The binder covers a mostly helical surface on a beta-lactamase hydrolase-like protein from Alphaproteobacteria. One helix there presents a mix of charged, hydrophobic and threonine side chains, with the end of the target chain lying alongside. The binder is an 81-residue minibinder with four helices.

Target sequence, which may be one domain of the protein: MQDIKHITPDFAVSPQIAPVQLAELKAAGFTTVICNRPDHEDAGQPSFAEIKAAAQASGLEALHIPVTPGQTTKYDVVAFDTAVTTAQGKVLAYCRTGARAQSLFAAIRG

Starting binder: SEAEEIRKAYVILAAKLSDEDFKEVRKELRAAEDDPDAEKRAEEIVKKYLGKDSPLSRSAMRTLIKGLYKLIARRAKKRRQ

Folding the sequences together gives this model.
Amino acid sequence: MQDIKHITPDFAVSPQIAPVQLAELKAAGFTTVICNRPDHEDAGQPSFAEIKAAAQASGLEALHIPVTPGQTTKYDVVAFDTAVTTAQGKVLAYCRTGARAQSLFAAIRG
Amino acid sequence: SEAEEIRKAYVILAAKLSDEDFKEVRKELRAAEDDPDAEKRAEEIVKKYLGKDSPLSRSAMRTLIKGLYKLIARRAKKRRQ
């Protein structure tokens, strides 16, 4: 698995993932995937529905917390913090490059 | 579910508090992870920021305190791992 940045033992970020990668993520010990991208942000972007279906097929939980770059609200922080805190195991959060996901994690923990 | 209880409590804080107070409450919640009596700390935090001027019902206050206690407990558990 390429371009995954492990921030803590239980939290990692990455650029956009493909549906086929969900089985690899499960095998690597992830239990939860968080998508921080709105649908239709880039041409050819897999929809969250496609990622969710692949995650469910692989036994992963998938959550959609879309954040527009530069426009994070305190409610986005609430949703993200809750998801990370209540996850059953290791979390991967992704967006286009991973930067939004990493910023959200910094906002909830430091 | 527990996740929904936590989310509901956290949303109440975000909605009722100024941005500055919300930031301070989050600091106090992180500090409470080290407290052996997390439920008492959750109650103290709620009363400090919402108890004097808040129009919340008694039921809403209990729901808020319960959700924040669960948030603190979950964070303490994850920090130990």
């Amino acid at each position: 698995m390429q371009d995954i940045k492990h921030i803590t033992p239980d939290f990692a970020v990455s650029p956009q993932i493909a549906p086929v990668q969900l089985a690899e993520l499960k095998a690597a010990g992830f239990t939860t995937v968080i998508c921080n991208r709105p649908d239709h942000e880039d041409a050819g972007q897999p929809s969250f529905a496609e990622i969710k279906a692949a995650a469910q097929a692989s036994g992963l939980e998938a959550l959609h917390i879309p954040v527009t770059p530069g426009q994070t609200t305190k409610y986005d922080v609430v949703a993200f913090d809750t998801a990370v805190t209540t996850a059953q195991g290791k979390v991967l959060a992704y967006c286009r490059t991973g930067a939004r996901a990493q910023s959200l994690f910094a906002a909830i923990r430091g | 579910s527990e996740a929904e209880e936590i989310r509901k409590a956290y949303v109440i804080l975000a909605a009722k508090l100024s941005d500055e107070d919300f930031k301070e409450v989050r600091k106090e919640l992180r500090a409470a992870e080290d407290d052996p009596d997390a439920e008492k700390r959750a109650e103290e935090i709620v009363k400090k920021y919402l108890g004097k001027d808040s129009p919340l019902s008694r039921s809403a206050m209990r729901t808020l305190i319960k959700g924040l206690y669960k948030l603190i407990a979950r964070r303490a558990k994850k920090r130990r791992q």

All structures and effects described here are model predictions, and none has been checked by experiment. Every substitution is in the binder, and each trial is compared with the reference, the best design up to that point.

What happens when Tyr10Met is paired with Lys78Gly? The design ranks far worse. In the reference, Tyr10 in helix 1 rests on target Val78 and Asp81 and hydrogen-bonds to the latter. Lys78 in helix 4 lies against target Thr85 and bonds to the backbone of Val84 and Ala87. Neither replacement can make those side-chain bonds, and the variant has no reliable placement. Either loss could be responsible.

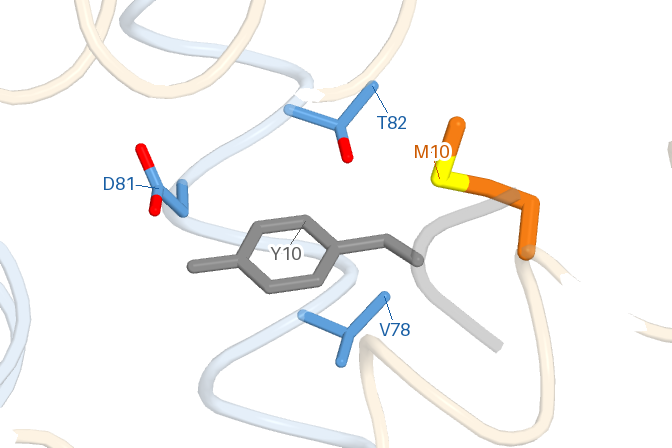
Tyr10Met, overlaid on the earlier pose, near target Val78, Asp81 and Thr82, with the old side chain gray, the new one orange and target residues blue. Only one of the repeated predictions is pictured each time, with dashes for its possible hydrogen bonds; some don't hold up in repeat predictions, and the text doesn't count them.

How do Arg7Lys and Arg74Glu fare together? They rank far worse, and the binder's position becomes uncertain. Arg7 in helix 1 only grazes target Val78 and Thr82, while Arg74 in helix 4 leans on Thr85. Lysine keeps the positive charge, but glutamate reverses it and might be unwelcome on a face containing target Asp81. The two effects cannot be separated.

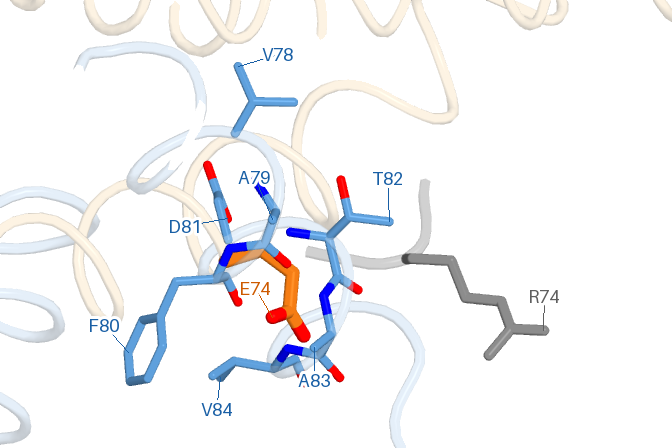
Arg74Glu, overlaid on the earlier pose, with target residues Val78 through Val84.

What does Leu50Ile do? The ranking stays about level, so the reference is retained. Neither side chain at this helix 3 position makes lasting contact with the target, and their matching size and hydrophobicity may explain the tolerance.

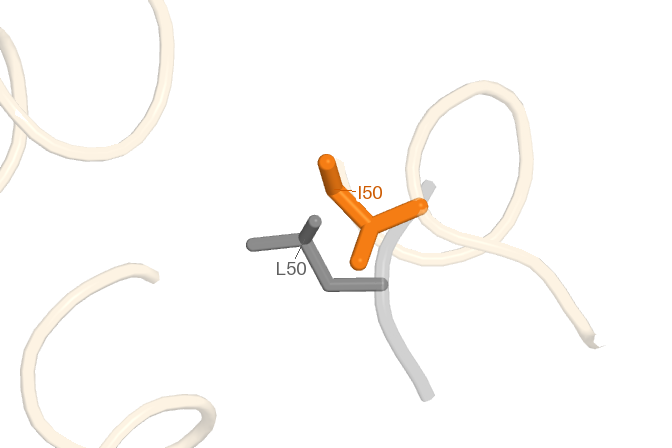
Leu50Ile, with no target residue near enough to draw.

What follows from Ala3Ser with Leu71Val? The pair is predicted to destabilize the complex greatly, leaving no well-defined binding arrangement. Ala3 in helix 1 touches target Thr86, and Leu71 in helix 4 touches Thr85. Threonine offers a methyl group for nonpolar packing, which the more polar serine or the shorter valine may use less well.

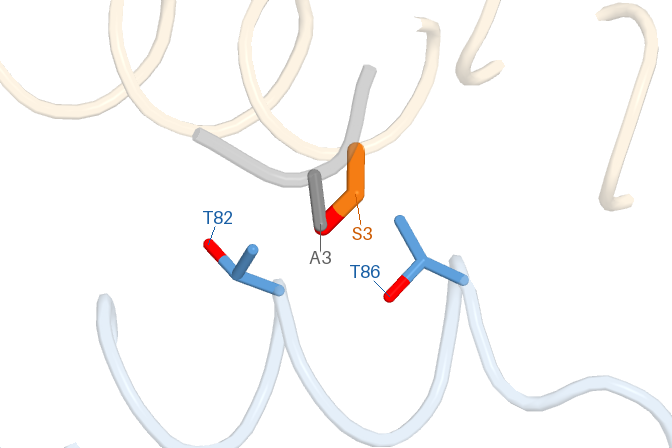
Ala3Ser beside target Thr82 and Thr86.

How does the design respond to Glu33Asp? It ranks far worse and cannot be placed with confidence. Glu33 in helix 2 has no persistent target contact, so the contacts do not explain this. Aspartate keeps the charge but is less suited to helices, which could matter for the binder's own fold.

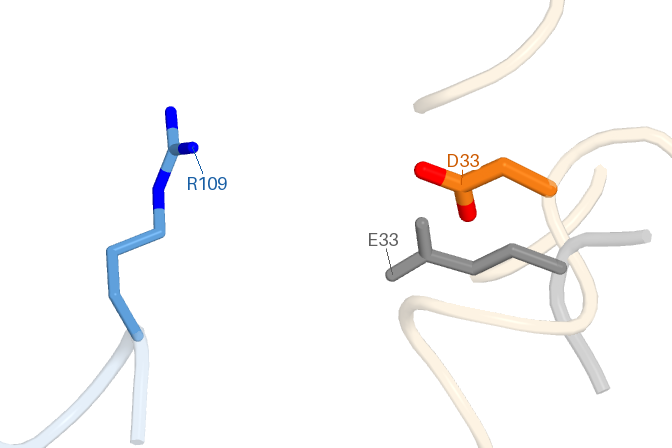
Glu33Asp near target Arg109.

What about Tyr10Phe by itself? The prediction is a strongly destabilized complex, with an uncertain pose. Phenylalanine keeps the ring that lies on target Val78 and Asp81 but lacks the hydroxyl that bonds to Asp81. Since nothing else changes, that hydroxyl appears important for positioning the starting binder.

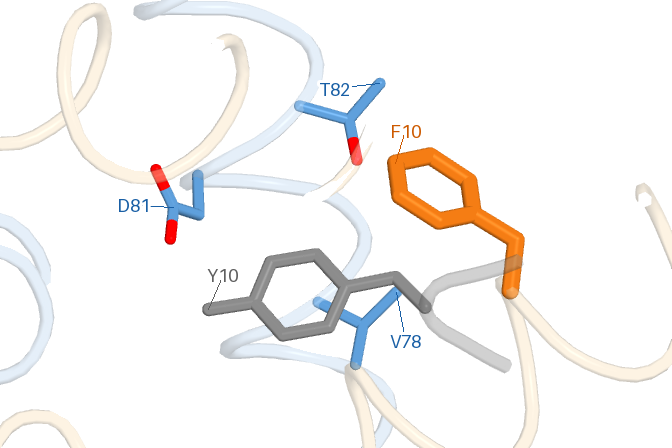
Tyr10Phe, overlaid on the earlier pose, with target Val78, Asp81 and Thr82.

Where does Leu17Phe leave the design? It ranks far worse, without a dependable pose. Leu17, in the loop after helix 1, hydrogen-bonds through its backbone to target Lys74. Phenylalanine has the same backbone, so any effect is probably indirect: the larger ring may disturb the loop that presents it.

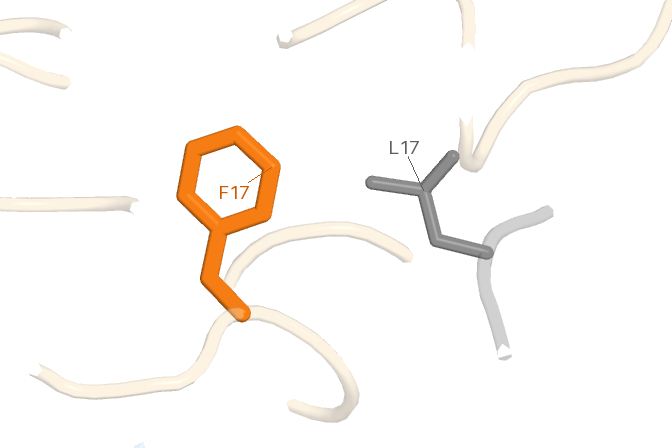
Leu17Phe, overlaid on the earlier pose, with no target residue close enough to show.

What comes of combining Tyr10Phe with Arg75Trp? This variant ranks far worse, and its placement is unresolved. Arg75 in helix 4 forms a salt bridge with target Asp81 and rests on Thr85. Neutral tryptophan cannot supply that charge, so Asp81 loses its polar partners at both positions. Tyr10Phe is already very costly alone, leaving the contribution of Arg75Trp unknown.

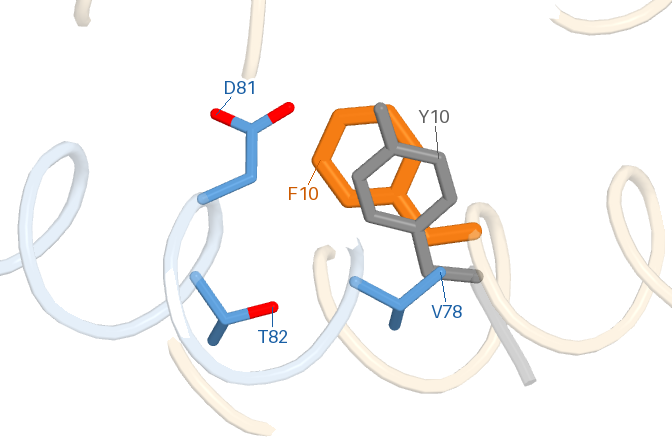
Tyr10Phe next to target Val78, Asp81 and Thr82.

What is the effect of Arg26Asn? It ranks worse, though by less than the earlier losses. Arg26 reaches from helix 2 to hydrogen-bond with the backbone of target Ala107. Asparagine can also donate hydrogen bonds but is probably too short to span this gap, and the variant settles into no trustworthy pose.

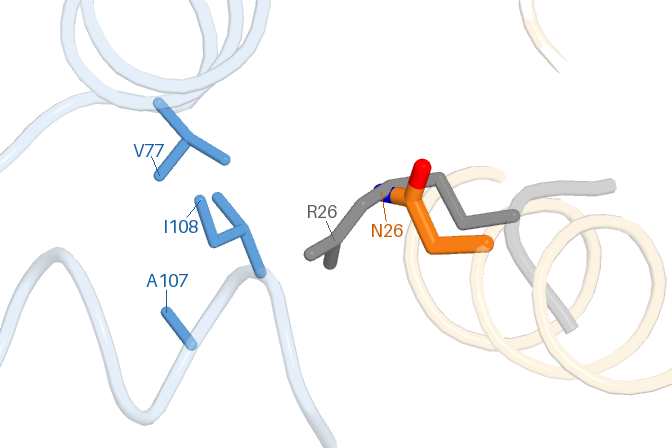
Arg26Asn with target Val77, Ala107 and Ile108.

What does Gln81Arg bring? The ranking is essentially unchanged, and the substitution is not kept. Gln81, the binder's last residue, just brushes target Asp10, whereas arginine forms a salt bridge with it. An exposed ion pair on a chain end may add little, because water competes for both charges.

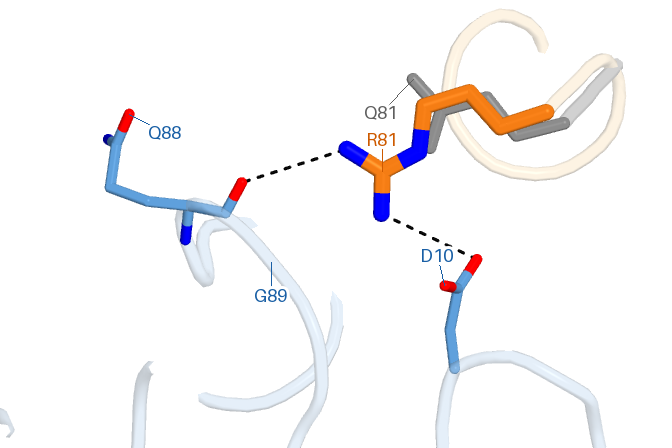
Gln81Arg with target Asp10, Gln88 and Gly89.

How does Tyr10Leu with Lys78Leu compare? Together they are predicted to destabilize the complex severely, and no clear pose emerges. Leucine offers packing but cannot replace the bond from Tyr10 to target Asp81, or those from Lys78 to the backbone of Val84 and Ala87. Every replacement tried at position 10 lacks the hydroxyl, which could suffice to explain these results. The role of Lys78 is not isolated.

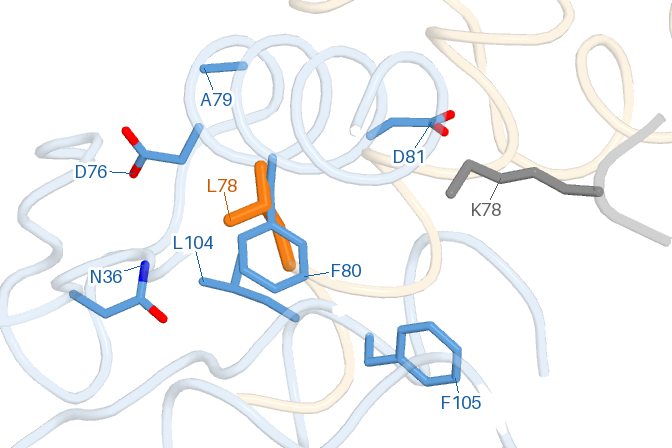
Lys78Leu, overlaid on the earlier pose, with target residues including Asp76, Ala79, Phe80 and Asp81.

What results from Phe22Tyr and Arg30Glu, both in helix 2? The design ranks far worse, with its position on the target in doubt. Phe22 lies against target Lys74 and Val78, where an added hydroxyl may fit poorly. Arg30 only skims target Ile108 and Arg109. Glutamate might seem a natural partner for Arg109, but no benefit is evident in this combination.

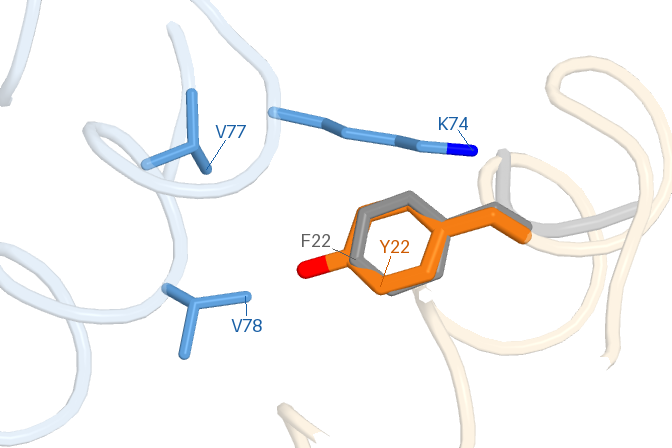
Phe22Tyr, overlaid on the earlier pose, beside target Lys74, Val77 and Val78.

What happens with Arg7Leu? It is predicted to stabilize the complex and becomes the reference. Where arginine grazed target Val78 and Thr82, leucine packs against Ile65 and Ala79, plausibly a better match of nonpolar surfaces. The whole binder shifts: Ala3 moves from target Thr86 to Glu61 and Leu63, and binder Glu4 forms a salt bridge with Lys52. Ile6 leaves target Thr82, and Tyr10 loses its bond to Asp81, so that bond is not needed in every pose.

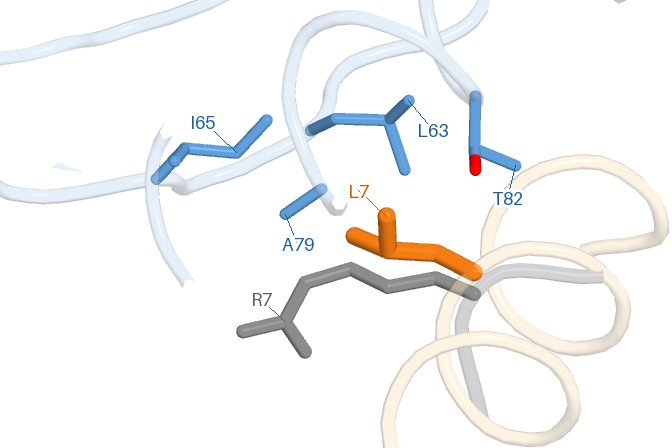
Arg7Leu, with the old binder overlaid on the new pose, near target Leu63, Ile65, Ala79 and Thr82.

With Leu7 in place, what does Ala3Trp do? It ranks far worse. Alanine sits against target Glu61 and Leu63, whereas tryptophan lies on Thr82 and Thr86, perhaps because the ring cannot fit the former spot. The binder moves, regaining the Tyr10 bond to target Asp81 but losing the Glu4 salt bridge and the contact of Leu7 with Ile65. Recovering earlier contacts does not guarantee a better ranking.

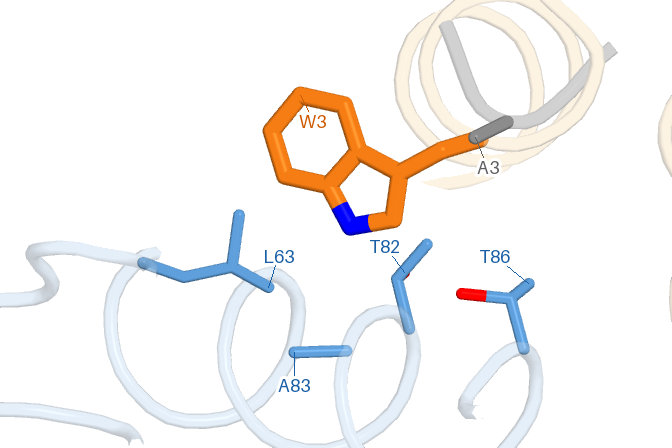
Ala3Trp, with the old binder overlaid on the new pose, among target Leu63, Thr82, Ala83 and Thr86.

How do Ile6Tyr and Leu71Phe perform? A large destabilization of the complex is predicted, and the binder has no convincing placement. In the current reference, Ile6 in helix 1 rests on target Thr86, while Leu71 lightly touches Thr82 and Thr86. The aromatic rings may crowd these threonines or the binder's own helices, though neither can be singled out.

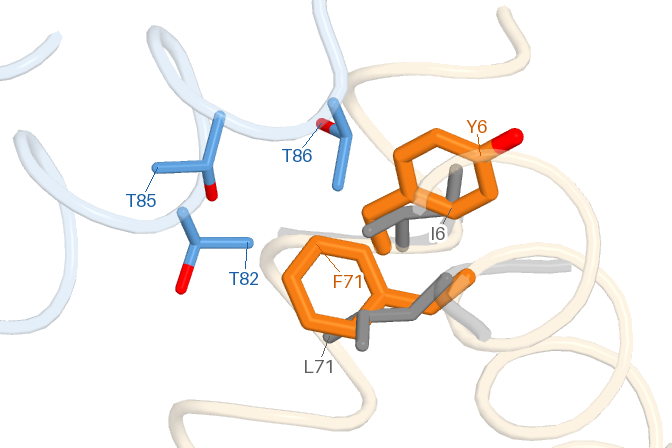
Ile6Tyr and Leu71Phe, overlaid on the earlier pose, with target Thr82, Thr85 and Thr86.

What does Val25Ala change? The design ranks better and is carried forward, now with Leu7 and Ala25. Neither residue at this helix 2 position holds a steady target contact, yet the binder shifts. Ala3 returns to target Thr86, Ile6 to Thr82 and Tyr10 to its bond with Asp81, while the Glu4 salt bridge disappears. Contacts alone do not explain the gain. Smaller, helix-favoring alanine may let the binder's helices settle differently.

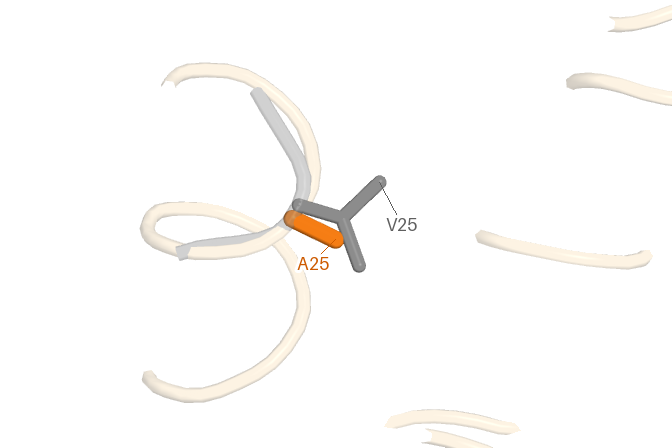
Val25Ala, with the old binder overlaid on the new pose and no target residue in drawing range.

Where does Ala14Lys lead? It ranks far worse. Ala14 in helix 1 nestles against target Lys74 and Tyr75, with a backbone hydrogen bond to Lys74. Lysine keeps only the Tyr75 contact, and the binder slides, taking Ala3 off target Thr86 and both Ile6 and Leu7 off Thr82. A long, positive side chain probably suits neither this close approach nor the charge of target Lys74.

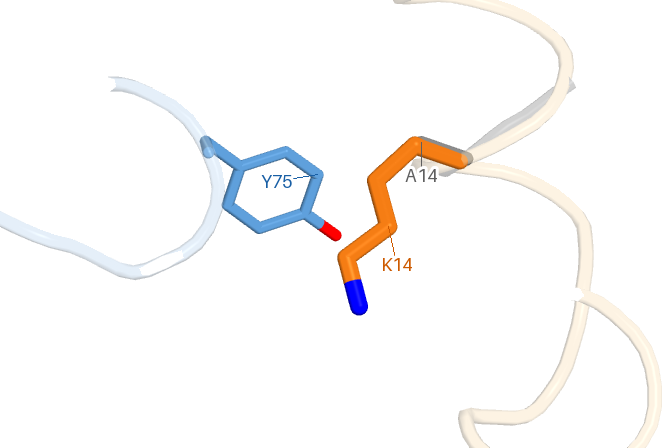
Ala14Lys, with the old binder overlaid on the new pose, beside target Tyr75.

What do Val11Tyr and Ala15Lys do together in helix 1? They are predicted to stabilize the complex, and both enter the reference. Position 11 touches target Tyr75 before and after, though a ring could offer broader packing than valine. Position 15 remains only marginally in contact with Tyr75. Elsewhere, binder Arg26 gains a contact with target Val77. The credit belongs to the pair.

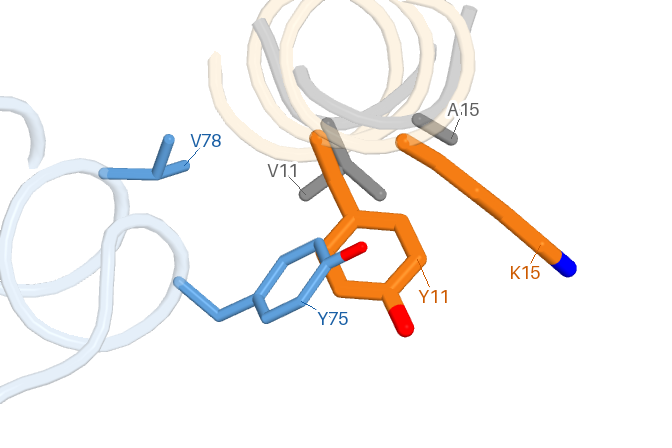
Val11Tyr and Ala15Lys near target Tyr75 and Val78.

The best design overall carries Arg7Leu, Val11Tyr, Ala15Lys and Val25Ala. It ranks far better than the start, and its interface is predicted with confidence.

Final binder: SEAEEILKAYYILAKKLSDEDFKEARKELRAAEDDPDAEKRAEEIVKKYLGKDSPLSRSAMRTLIKGLYKLIARRAKKRRQ

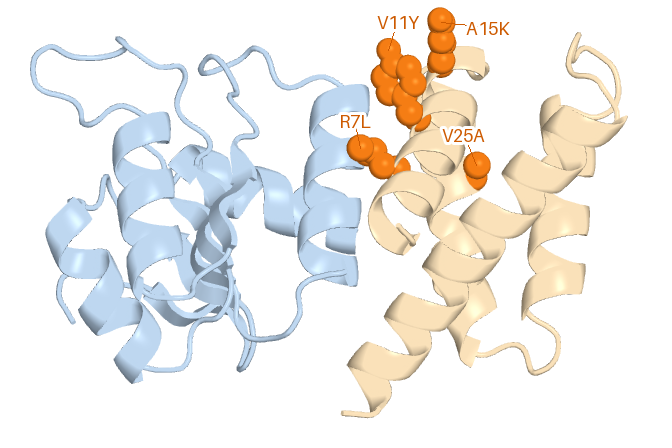
The whole final complex, with the target pale blue, the binder pale orange and side chains that differ from the start as orange spheres.

The predictions favor a binder that lays nonpolar side chains along the target helix and meets its charges with polar partners. Binder Ala3, Ile6, Leu7 and Leu71 cover target Val78, Thr82, Thr85 and Thr86, while Tyr11 meets Tyr75 and Phe22 rests on Lys74 and Val78. Target Asp81 takes the hydroxyl of Tyr10 and the charge of Arg75. Target Lys74 is held by binder Asp19 and the backbone of Ala14 and Leu17. Long, basic side chains at binder positions 26, 74 and 78 reach the target backbone at Ala107, Thr86, Val84 and Ala87, and Arg30 lies against target Arg109 and Gly110.

Single substitutions give the firmest guidance: the predictions favor leucine over arginine at position 7, tyrosine at 10, a long hydrogen-bond donor at 26, and small residues at 3, 14 and 25. They argue against a bulky ring at 3 or 17, lysine at 14, removing the hydroxyl at 10, and shortening Arg26 or Glu33. The other preferences rest on modelled contacts or paired substitutions and are less certain.